The target is Protein C10 from Lygus hesperus.

Target sequence: MMSDPSIFTPETARAALNAILEALEQEDNAVKINEAKVGAGNDMLKVMQYVFPLIVQVEMDVIKKFGFTDTREGIIQFTQLIVSLEKEDDIVADLHSQVRGYYLPPVTISNDMGL

Starting nanobody, numbered sequentially along its chain: QVQLQESGGGLVQAGGSLTLSCAVSGLKLIEYNMGWFRQAPGKEREFVAAILTLVDFTYYTDSVKGRFTISRDNAKNTVFLQMNSLKPEDTAVYYCAAADPLDGEPITDPGRYEYWGQGTQVTVSS

Here is the predicted structure of the unmutated complex.
């Protein structure tokens, strides 16, 4: 039975984020993501065009098991809940940071990346 | 019955500033990628800036980097374009547009944007 999104706890958020990370590491996904990352390099427009959609699709596939719809509305609702919960739970924040690390640069190069 | 309505355009001297607003109805702003485009007389519509919804990411065309800032207020369902250090070549009709965040399109391609405003004129005098 899928979880009701209106009763989304830090424990359920941790489970969902861990499931997403596990799915991202599965061989089929990992190969596609790595190829997209190599192709995009440090070009953030290319990262948003080629890498980010792969990550979001994995997220959407996983969160269906947690009661979210496989739609724009569902992934937005999930993301908003995670952002709210990470303010209260450091493990949620850490896991969410790991997911975002697939498409956001982990290192700021100060002379180039003053954004 | 989605409507995007730009405002804040006008006449300004070179070096001046304007803030454009795009009031959105019929959709929830938080669910869409938002962009600003502009069209100068005799030219094709060109990309200016975009703000993505599922990731904290903004992108600007080179000619406006450091001068323009895109932002959004999801509670007011409004997107903004702060334009500083305006130049005569910034003279154009400015359009806001909304795109589905899930289809993986280039955010700089106007053909990917489903909803468009009617535009607001910005004129920068030398």
């Amino acid at each position: 039975m899928m979880s009701d999104p209106s009763i989304f706890t830090p424990e359920t958020a941790r489970a969902a984020l861990n499931a997403i990370l596990e799915a991202l590491e599965q061989e089929d996904n990992a190969v596609k993501i790595n190829e997209a990352k190599v192709g995009a390099g440090n070009d953030m427009l290319k990262v948003m065009q080629y890498v980010f959609p792969l990550i979001v699709q994995v997220e959407m596939d996983v969160i269906k098991k947690f009661g979210f719809t496989d739609t724009r509305e569902g992934i937005i609702q999930f993301t908003q809940l995670i952002v709210s919960l990470e303010k209260e739970d450091d493990i949620v924040a850490d896991l969410h940071s790991q997911v975002r690390g697939y498409y956001l640069p982990p290192v700021t190069i100060s002379n180039d990346m003053g954004l | 019955q989605v409507q995007l309505q730009e405002s804040g355009g006008g006449l300004v001297q070179a070096g001046g500033s304007l803030t454009l607003s795009c009031a959105v109805s019929g959709l929830k702003l938080i669910e869409y990628n938002m962009g600003w485009f502009r069209q100068a007389p005799g030219k094709e519509r060109e990309f200016v800036a975009a703000i993505l919804t599922l990731v904290d990411f903004t992108y600007y065309t080179d000619s406006v980097k450091g001068r323009f800032t895109i932002s959004r207020d999801n509670a007011k369902n409004t997107v903004f374009l702060q334009m500083n250090s305006l130049k005569p070549e910034d003279t154009a009709v400015y359009y806001c547009a909304a795109a589905d965040p899930l289809d993986g399109e280039p955010i700089t391609d106007p053909g990917r944007y489903e909803y468009w405003g009617q535009g607001t004129q910005v004129t920068v005098s030398s």

All the structures and outcomes that follow come from a structural model, so treat them as plausible predictions that no experiment has checked.

## Design 1

We begin with Leu54Val + Tyr59Ile, and predicted affinity decreases sharply. In the parent sequence, Leu54 of CDR2 sits among the target's Phe52, Val56, Ile75 and Ile76, while Tyr59 rests on target Leu45. The variant has no reliable binding pose. Valine may be too short for that hydrophobic patch, but either mutation could be responsible.

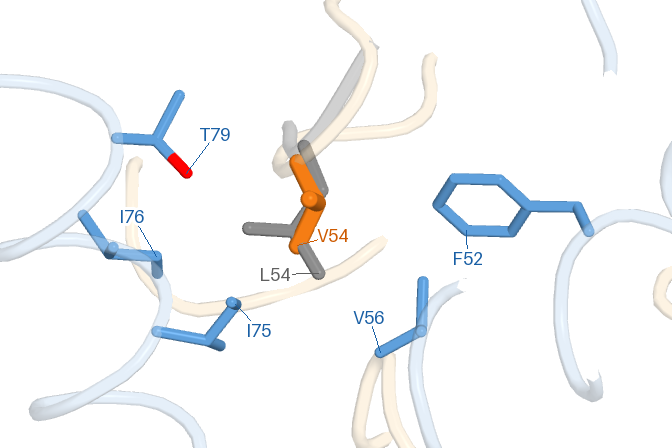
Leu54Val beside target Phe52, Val56, Ile75, Ile76 and Thr79, with the old side chain gray, the new one orange and target residues blue. These views use one predicted model apiece and draw its polar contacts as dashes; only those that persist from model to model count as bonds in the text.

## Design 2

Val55Trp + Tyr59Leu + Asp100Gln leaves predicted affinity about the same, although the pose shifts. Val55 touches target Phe52, Tyr103 and Leu104; tryptophan reaches target Leu17, Phe78 and Ile82, among others, and hydrogen-bonds to Glu59 and Tyr103. Leu59 moves onto target Met44 and Met48. Meanwhile, the salt bridges from binder Asp100 and Glu31 to target Arg72 disappear. Gains and losses may cancel, and we keep the parent sequence.

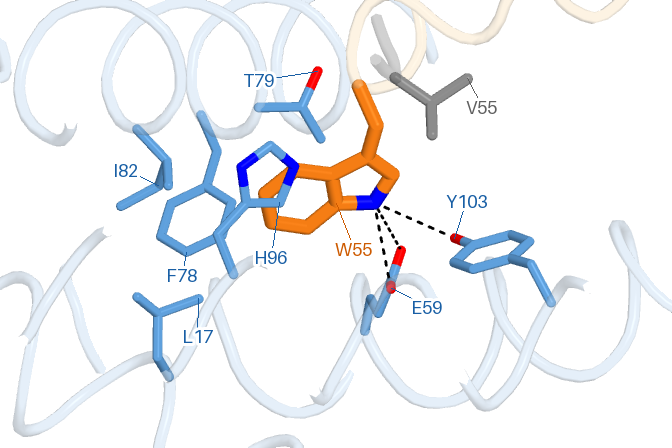
Val55Trp, with the old binder laid onto the new pose, near target Leu17, Glu59, Phe78, Ile82 and Tyr103.

## Design 3

With Ile30Leu + Leu52Lys + Tyr59Ile, we see a large decrease in predicted affinity. The original residues contact target Gln80, Met48 and Leu45, respectively, and the model cannot place the variant with confidence. Lysine's charge beside a nonpolar methionine is one suspect. Another is Tyr59Ile, shared with design 1.

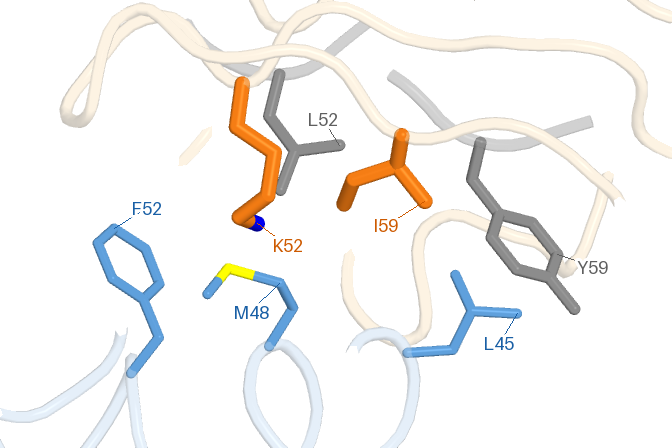
Leu52Lys and Tyr59Ile near target Leu45, Met48 and Phe52.

## Design 4

Leu54Ser alone decreases predicted affinity steeply, and no dependable pose remains. This time we can assign the effect to one position. Small, polar serine presumably cannot replace leucine's packing against target Phe52, Val56, Ile75 and Ile76, which suggests that Leu54 is an anchor.

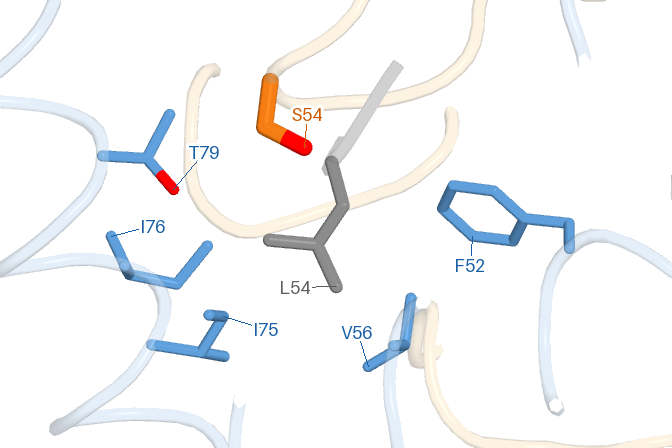
Leu54Ser facing target Phe52, Val56, Ile75, Ile76 and Thr79.

## Design 5

Next comes Val55Ala + Pro101Ile + Gly104Thr, and predicted affinity increases. Ala55 keeps target Phe52 and Tyr103 and trades Leu104 for Met48. In CDR3, Ile101 adds target Ile76 to proline's contact with Arg72, and Thr104 lies against target Pro53, where glycine only grazed Gln49. Binder Asp56 also gains a salt bridge to target Arg100. Better nonpolar packing may be the reason, though we cannot divide the credit. This becomes the parent sequence.

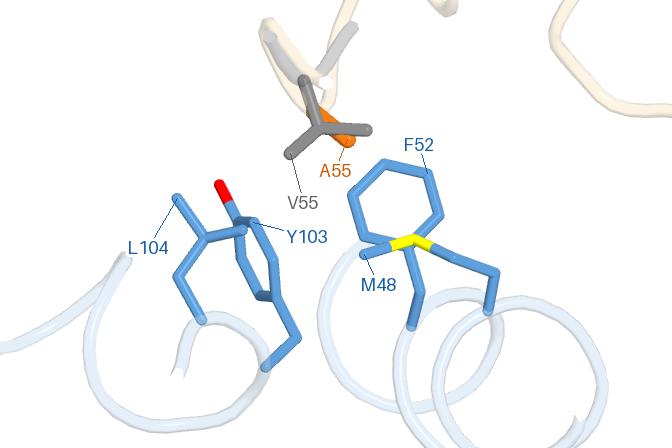
Val55Ala among target Met48, Phe52, Tyr103 and Leu104.

## Design 6

Phe57Leu + Thr104Ile brings a large decrease in predicted affinity. Phe57 spans target Met44, Met48 and Leu104, and leucine gives up Met44. Ile104 still touches target Pro53 but lacks threonine's hydroxyl. Nearby, binder Ala55 loses target Met48 and Tyr103, and the Asp56 salt bridge breaks. Removing the ring may loosen CDR2, although the two mutations are not tested separately.

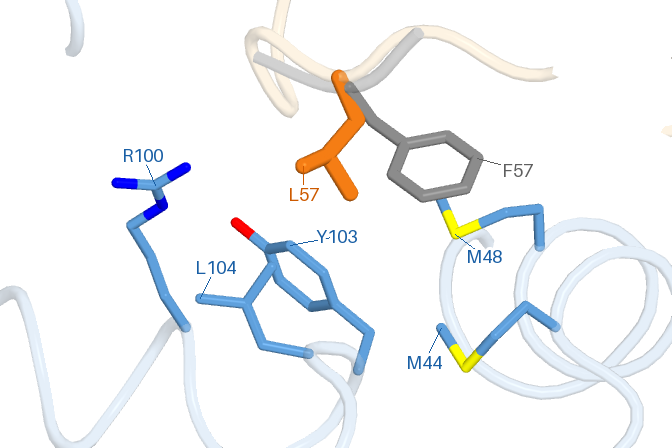
Phe57Leu near target Met44, Met48, Arg100, Tyr103 and Leu104.

## Design 7

For Leu54Gln + Tyr59Arg, predicted affinity decreases greatly. Both mutations put polar groups against nonpolar surface: the patch around target Phe52 and Ile75, and target Leu45. With no trustworthy pose we cannot inspect new contacts, but the result agrees with design 4.

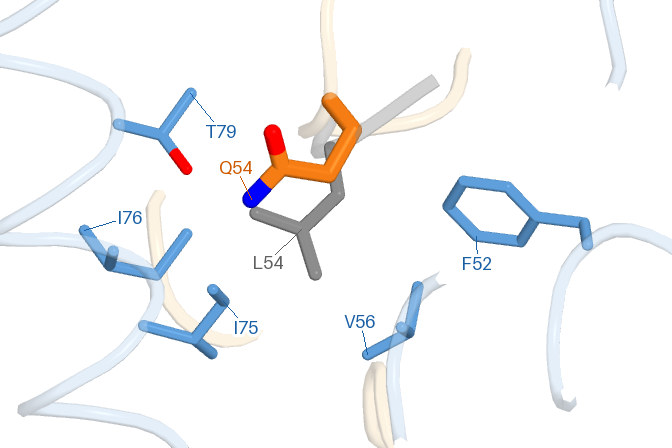
Leu54Gln, laid onto the earlier design's pose, with target Phe52, Val56, Ile75, Ile76 and Thr79.

## Design 8

The single mutation Pro106Gly increases predicted affinity. Proline leans on target Gln49, whereas glycine makes no lasting target contact, so local packing does not explain the gain. Perhaps a more flexible CDR3 lets the binder settle differently. Binder Glu31 exchanges its salt bridge to target Arg72 for a backbone hydrogen bond and meets Ile76, while binder Leu54 gains a backbone hydrogen bond to target Arg100. We carry Gly106 forward.

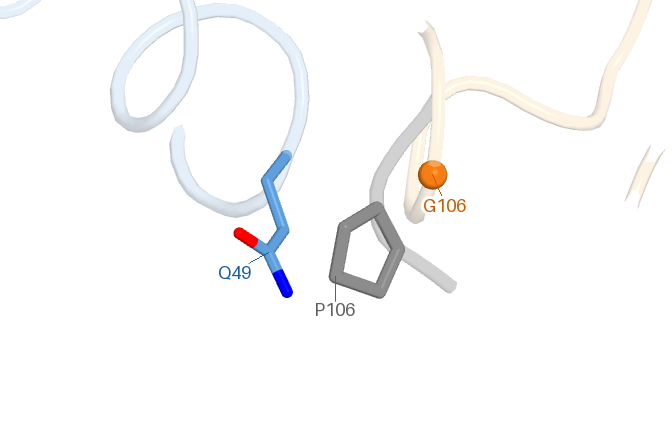
Pro106Gly next to target Gln49.

## Design 9

Predicted affinity increases with Leu52Ile + Phe57Tyr. Ile52 keeps target Met48 and adds target Phe52, while Tyr57 preserves the ring's contacts with target Met44, Met48 and Leu104. Binder Glu105 now meets target Tyr50, although Asp56 loses its salt bridge and Ile107 leaves target Leu45 and Met48. A closer CDR2 fit may outweigh those losses. Both mutations enter the parent sequence.

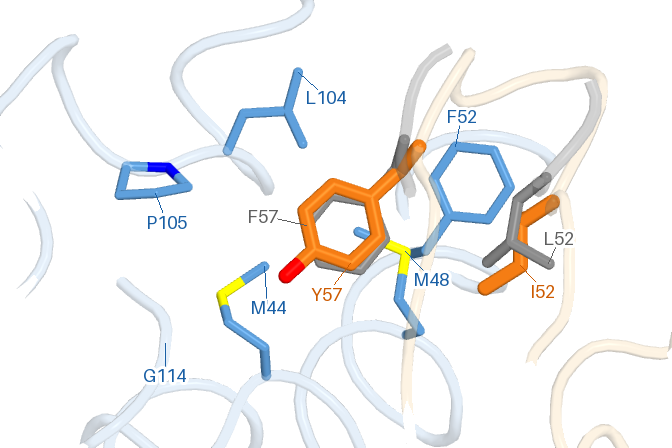
Phe57Tyr and Leu52Ile beside target Met44, Met48, Phe52 and Leu104.

## Design 10

Ile30Val + Glu105Ile makes no appreciable difference to predicted affinity. Either residue at binder position 30 only brushes target Ile76 and Gln80. Ile105 loses target Tyr50 but retains the backbone hydrogen bond to Gln49, so these side chains seem to contribute little. The parent sequence stays.

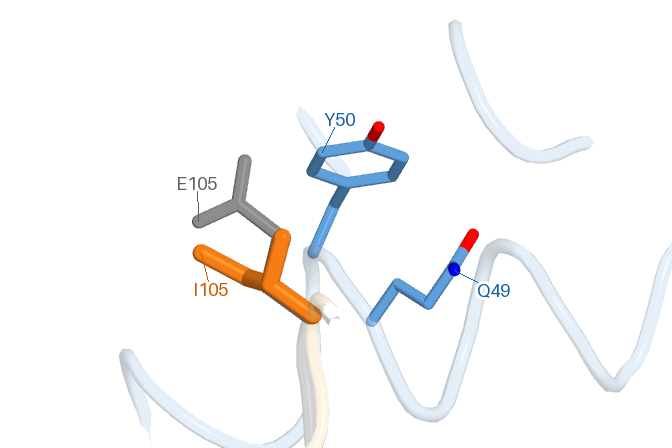
Glu105Ile with target Gln49 and Tyr50.

## Design 11

When we try Tyr57Gly + Tyr59Arg + Leu102Phe, predicted affinity decreases drastically and the pose becomes uncertain. Glycine removes the ring covering target Met44, Met48 and Leu104, arginine brings charge toward target Leu45, and phenylalanine adds bulk where Leu102 meets target Arg72. Any of these could be costly.

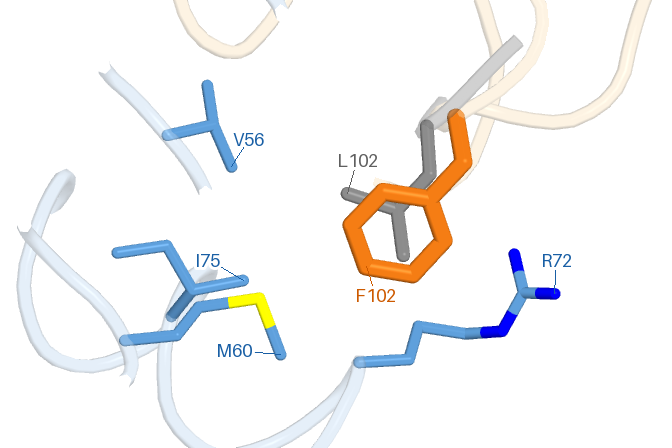
Leu102Phe near target Val56, Met60, Arg72 and Ile75.

## Design 12

Predicted affinity holds steady with Ile30Ser + Glu105Val + Arg112Gly. Ser30 remains at the fringe, Val105 keeps the backbone bond to target Gln49 while losing Tyr50, and binder position 112 has no persistent target contact before or after. That peripheral placement probably explains the tolerance. Nothing is carried forward.

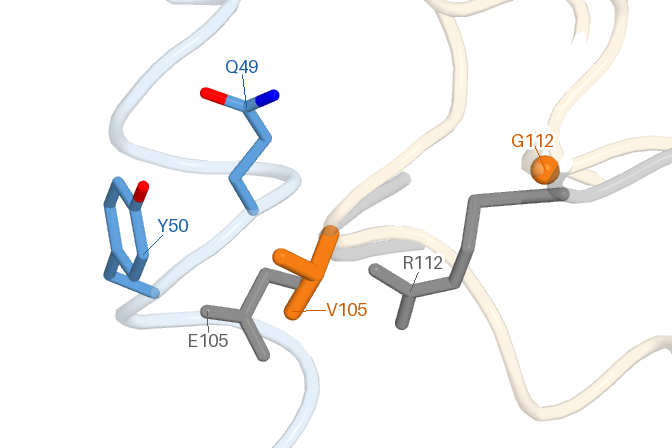
Glu105Val and Arg112Gly, shown with target Gln49 and Tyr50.

## Design 13

Asp56Ser + Asp100Leu + Glu105Asp decreases predicted affinity. Asp56 only skims target Arg100, whereas serine hydrogen-bonds to the backbone of target Asp112 and touches Met113. Asp105 keeps target Gln49 but loses Tyr50. Leu100 cannot form aspartate's salt bridge to target Arg72, and binder Glu31 also loses its backbone bond there. The weakened hold on Arg72 is a plausible cause, though design 2 loses that salt bridge at no net cost, perhaps through compensation.

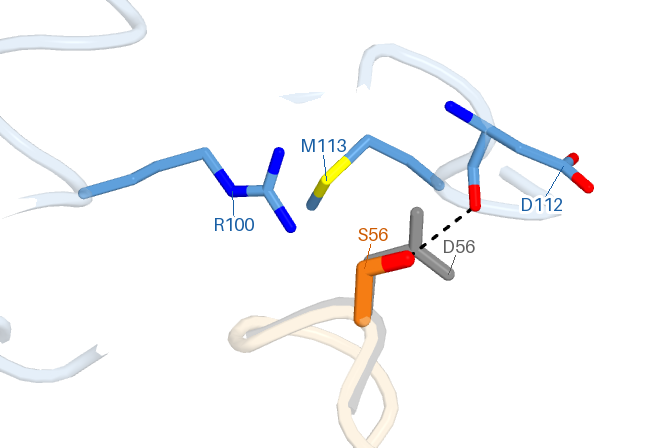
Asp56Ser near target Arg100, Asp112 and Met113.

## Design 14

With Tyr57Trp, predicted affinity decreases. Both rings contact target Met44, Met48 and Leu104, so the contacts alone do not tell us why. The bulkier indole may fit less comfortably, or tyrosine's hydroxyl may be useful.

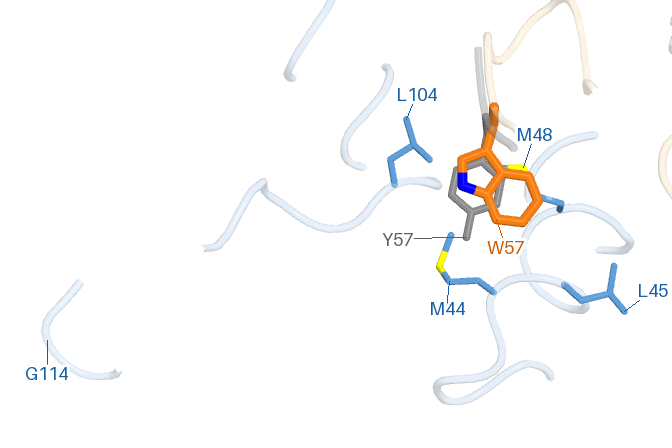
Tyr57Trp against target Met44, Leu45, Met48 and Leu104.

## Design 15

Ile101Phe + Glu105Gln gives a steep decrease in predicted affinity. Phe101 adds target Ile75 to isoleucine's contacts with Arg72 and Ile76, but neighboring binder Leu102 loses Arg72. Gln105 retains the backbone bond to target Gln49 and loses Tyr50. Since designs 10 and 12 tolerate that loss, crowding by phenylalanine seems the likelier cause.

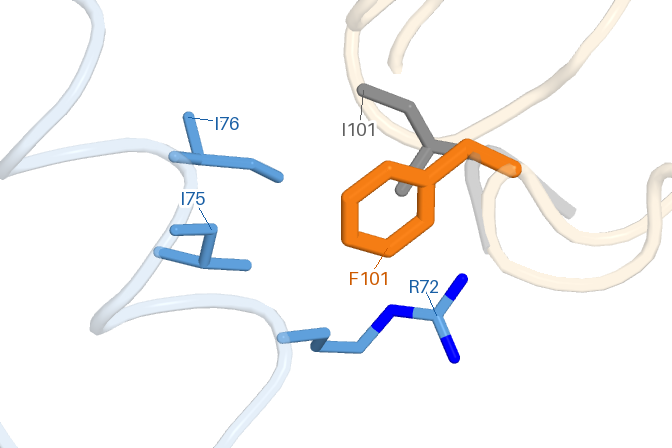
Ile101Phe beside target Arg72, Ile75 and Ile76.

## What the predictions favor

The best overall is design 9, combining Leu52Ile + Val55Ala + Phe57Tyr + Pro101Ile + Gly104Thr + Pro106Gly. Its modelled interface is confident, and its predicted affinity is far above that of the starting nanobody.

Final sequence: QVQLQESGGGLVQAGGSLTLSCAVSGLKLIEYNMGWFRQAPGKEREFVAAIITLADYTYYTDSVKGRFTISRDNAKNTVFLQMNSLKPEDTAVYYCAAADILDTEGITDPGRYEYWGQGTQVTVSS

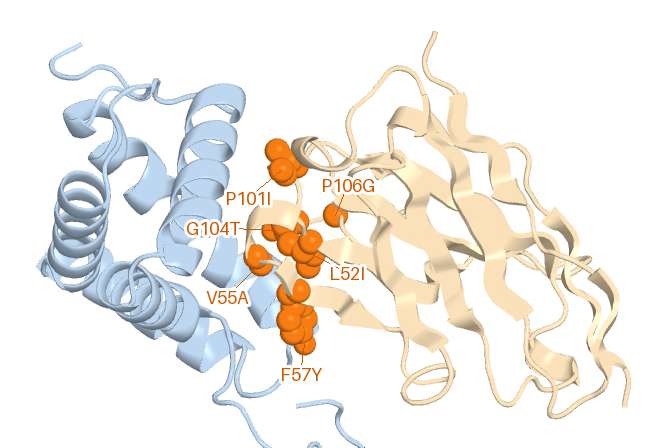
The final complex, with the target pale blue, the binder pale orange and side chains that differ from the start as orange spheres.

Against this largely helical, hydrophobic site, the predictions favor fit over bulk. In CDR2, that means leucine at 54 against target Phe52, Ile75 and Thr79, flanked by Ile52 and a small Ala55. Binder position 57 suits a single aromatic ring over target Met44, Met48 and Leu104, and Tyr59 covers target Leu45.

In CDR3, they favor acidic Asp100 and aliphatic Ile101 and Leu102 around target Arg72. Thr104 contacts target Phe52 and hydrogen-bonds to the Met48 backbone, and glycine is preferred at binder position 106. Binder positions 30, 105 and 112 appear tolerant.

The clearest things to avoid are a small polar residue at binder position 54 and tryptophan at 57. On evidence from combined mutations, the predictions also caution against other replacements of Leu54, losing the ring at 57, phenylalanine at 101, and positive charge at 52 or 59, where the binder faces nonpolar surface.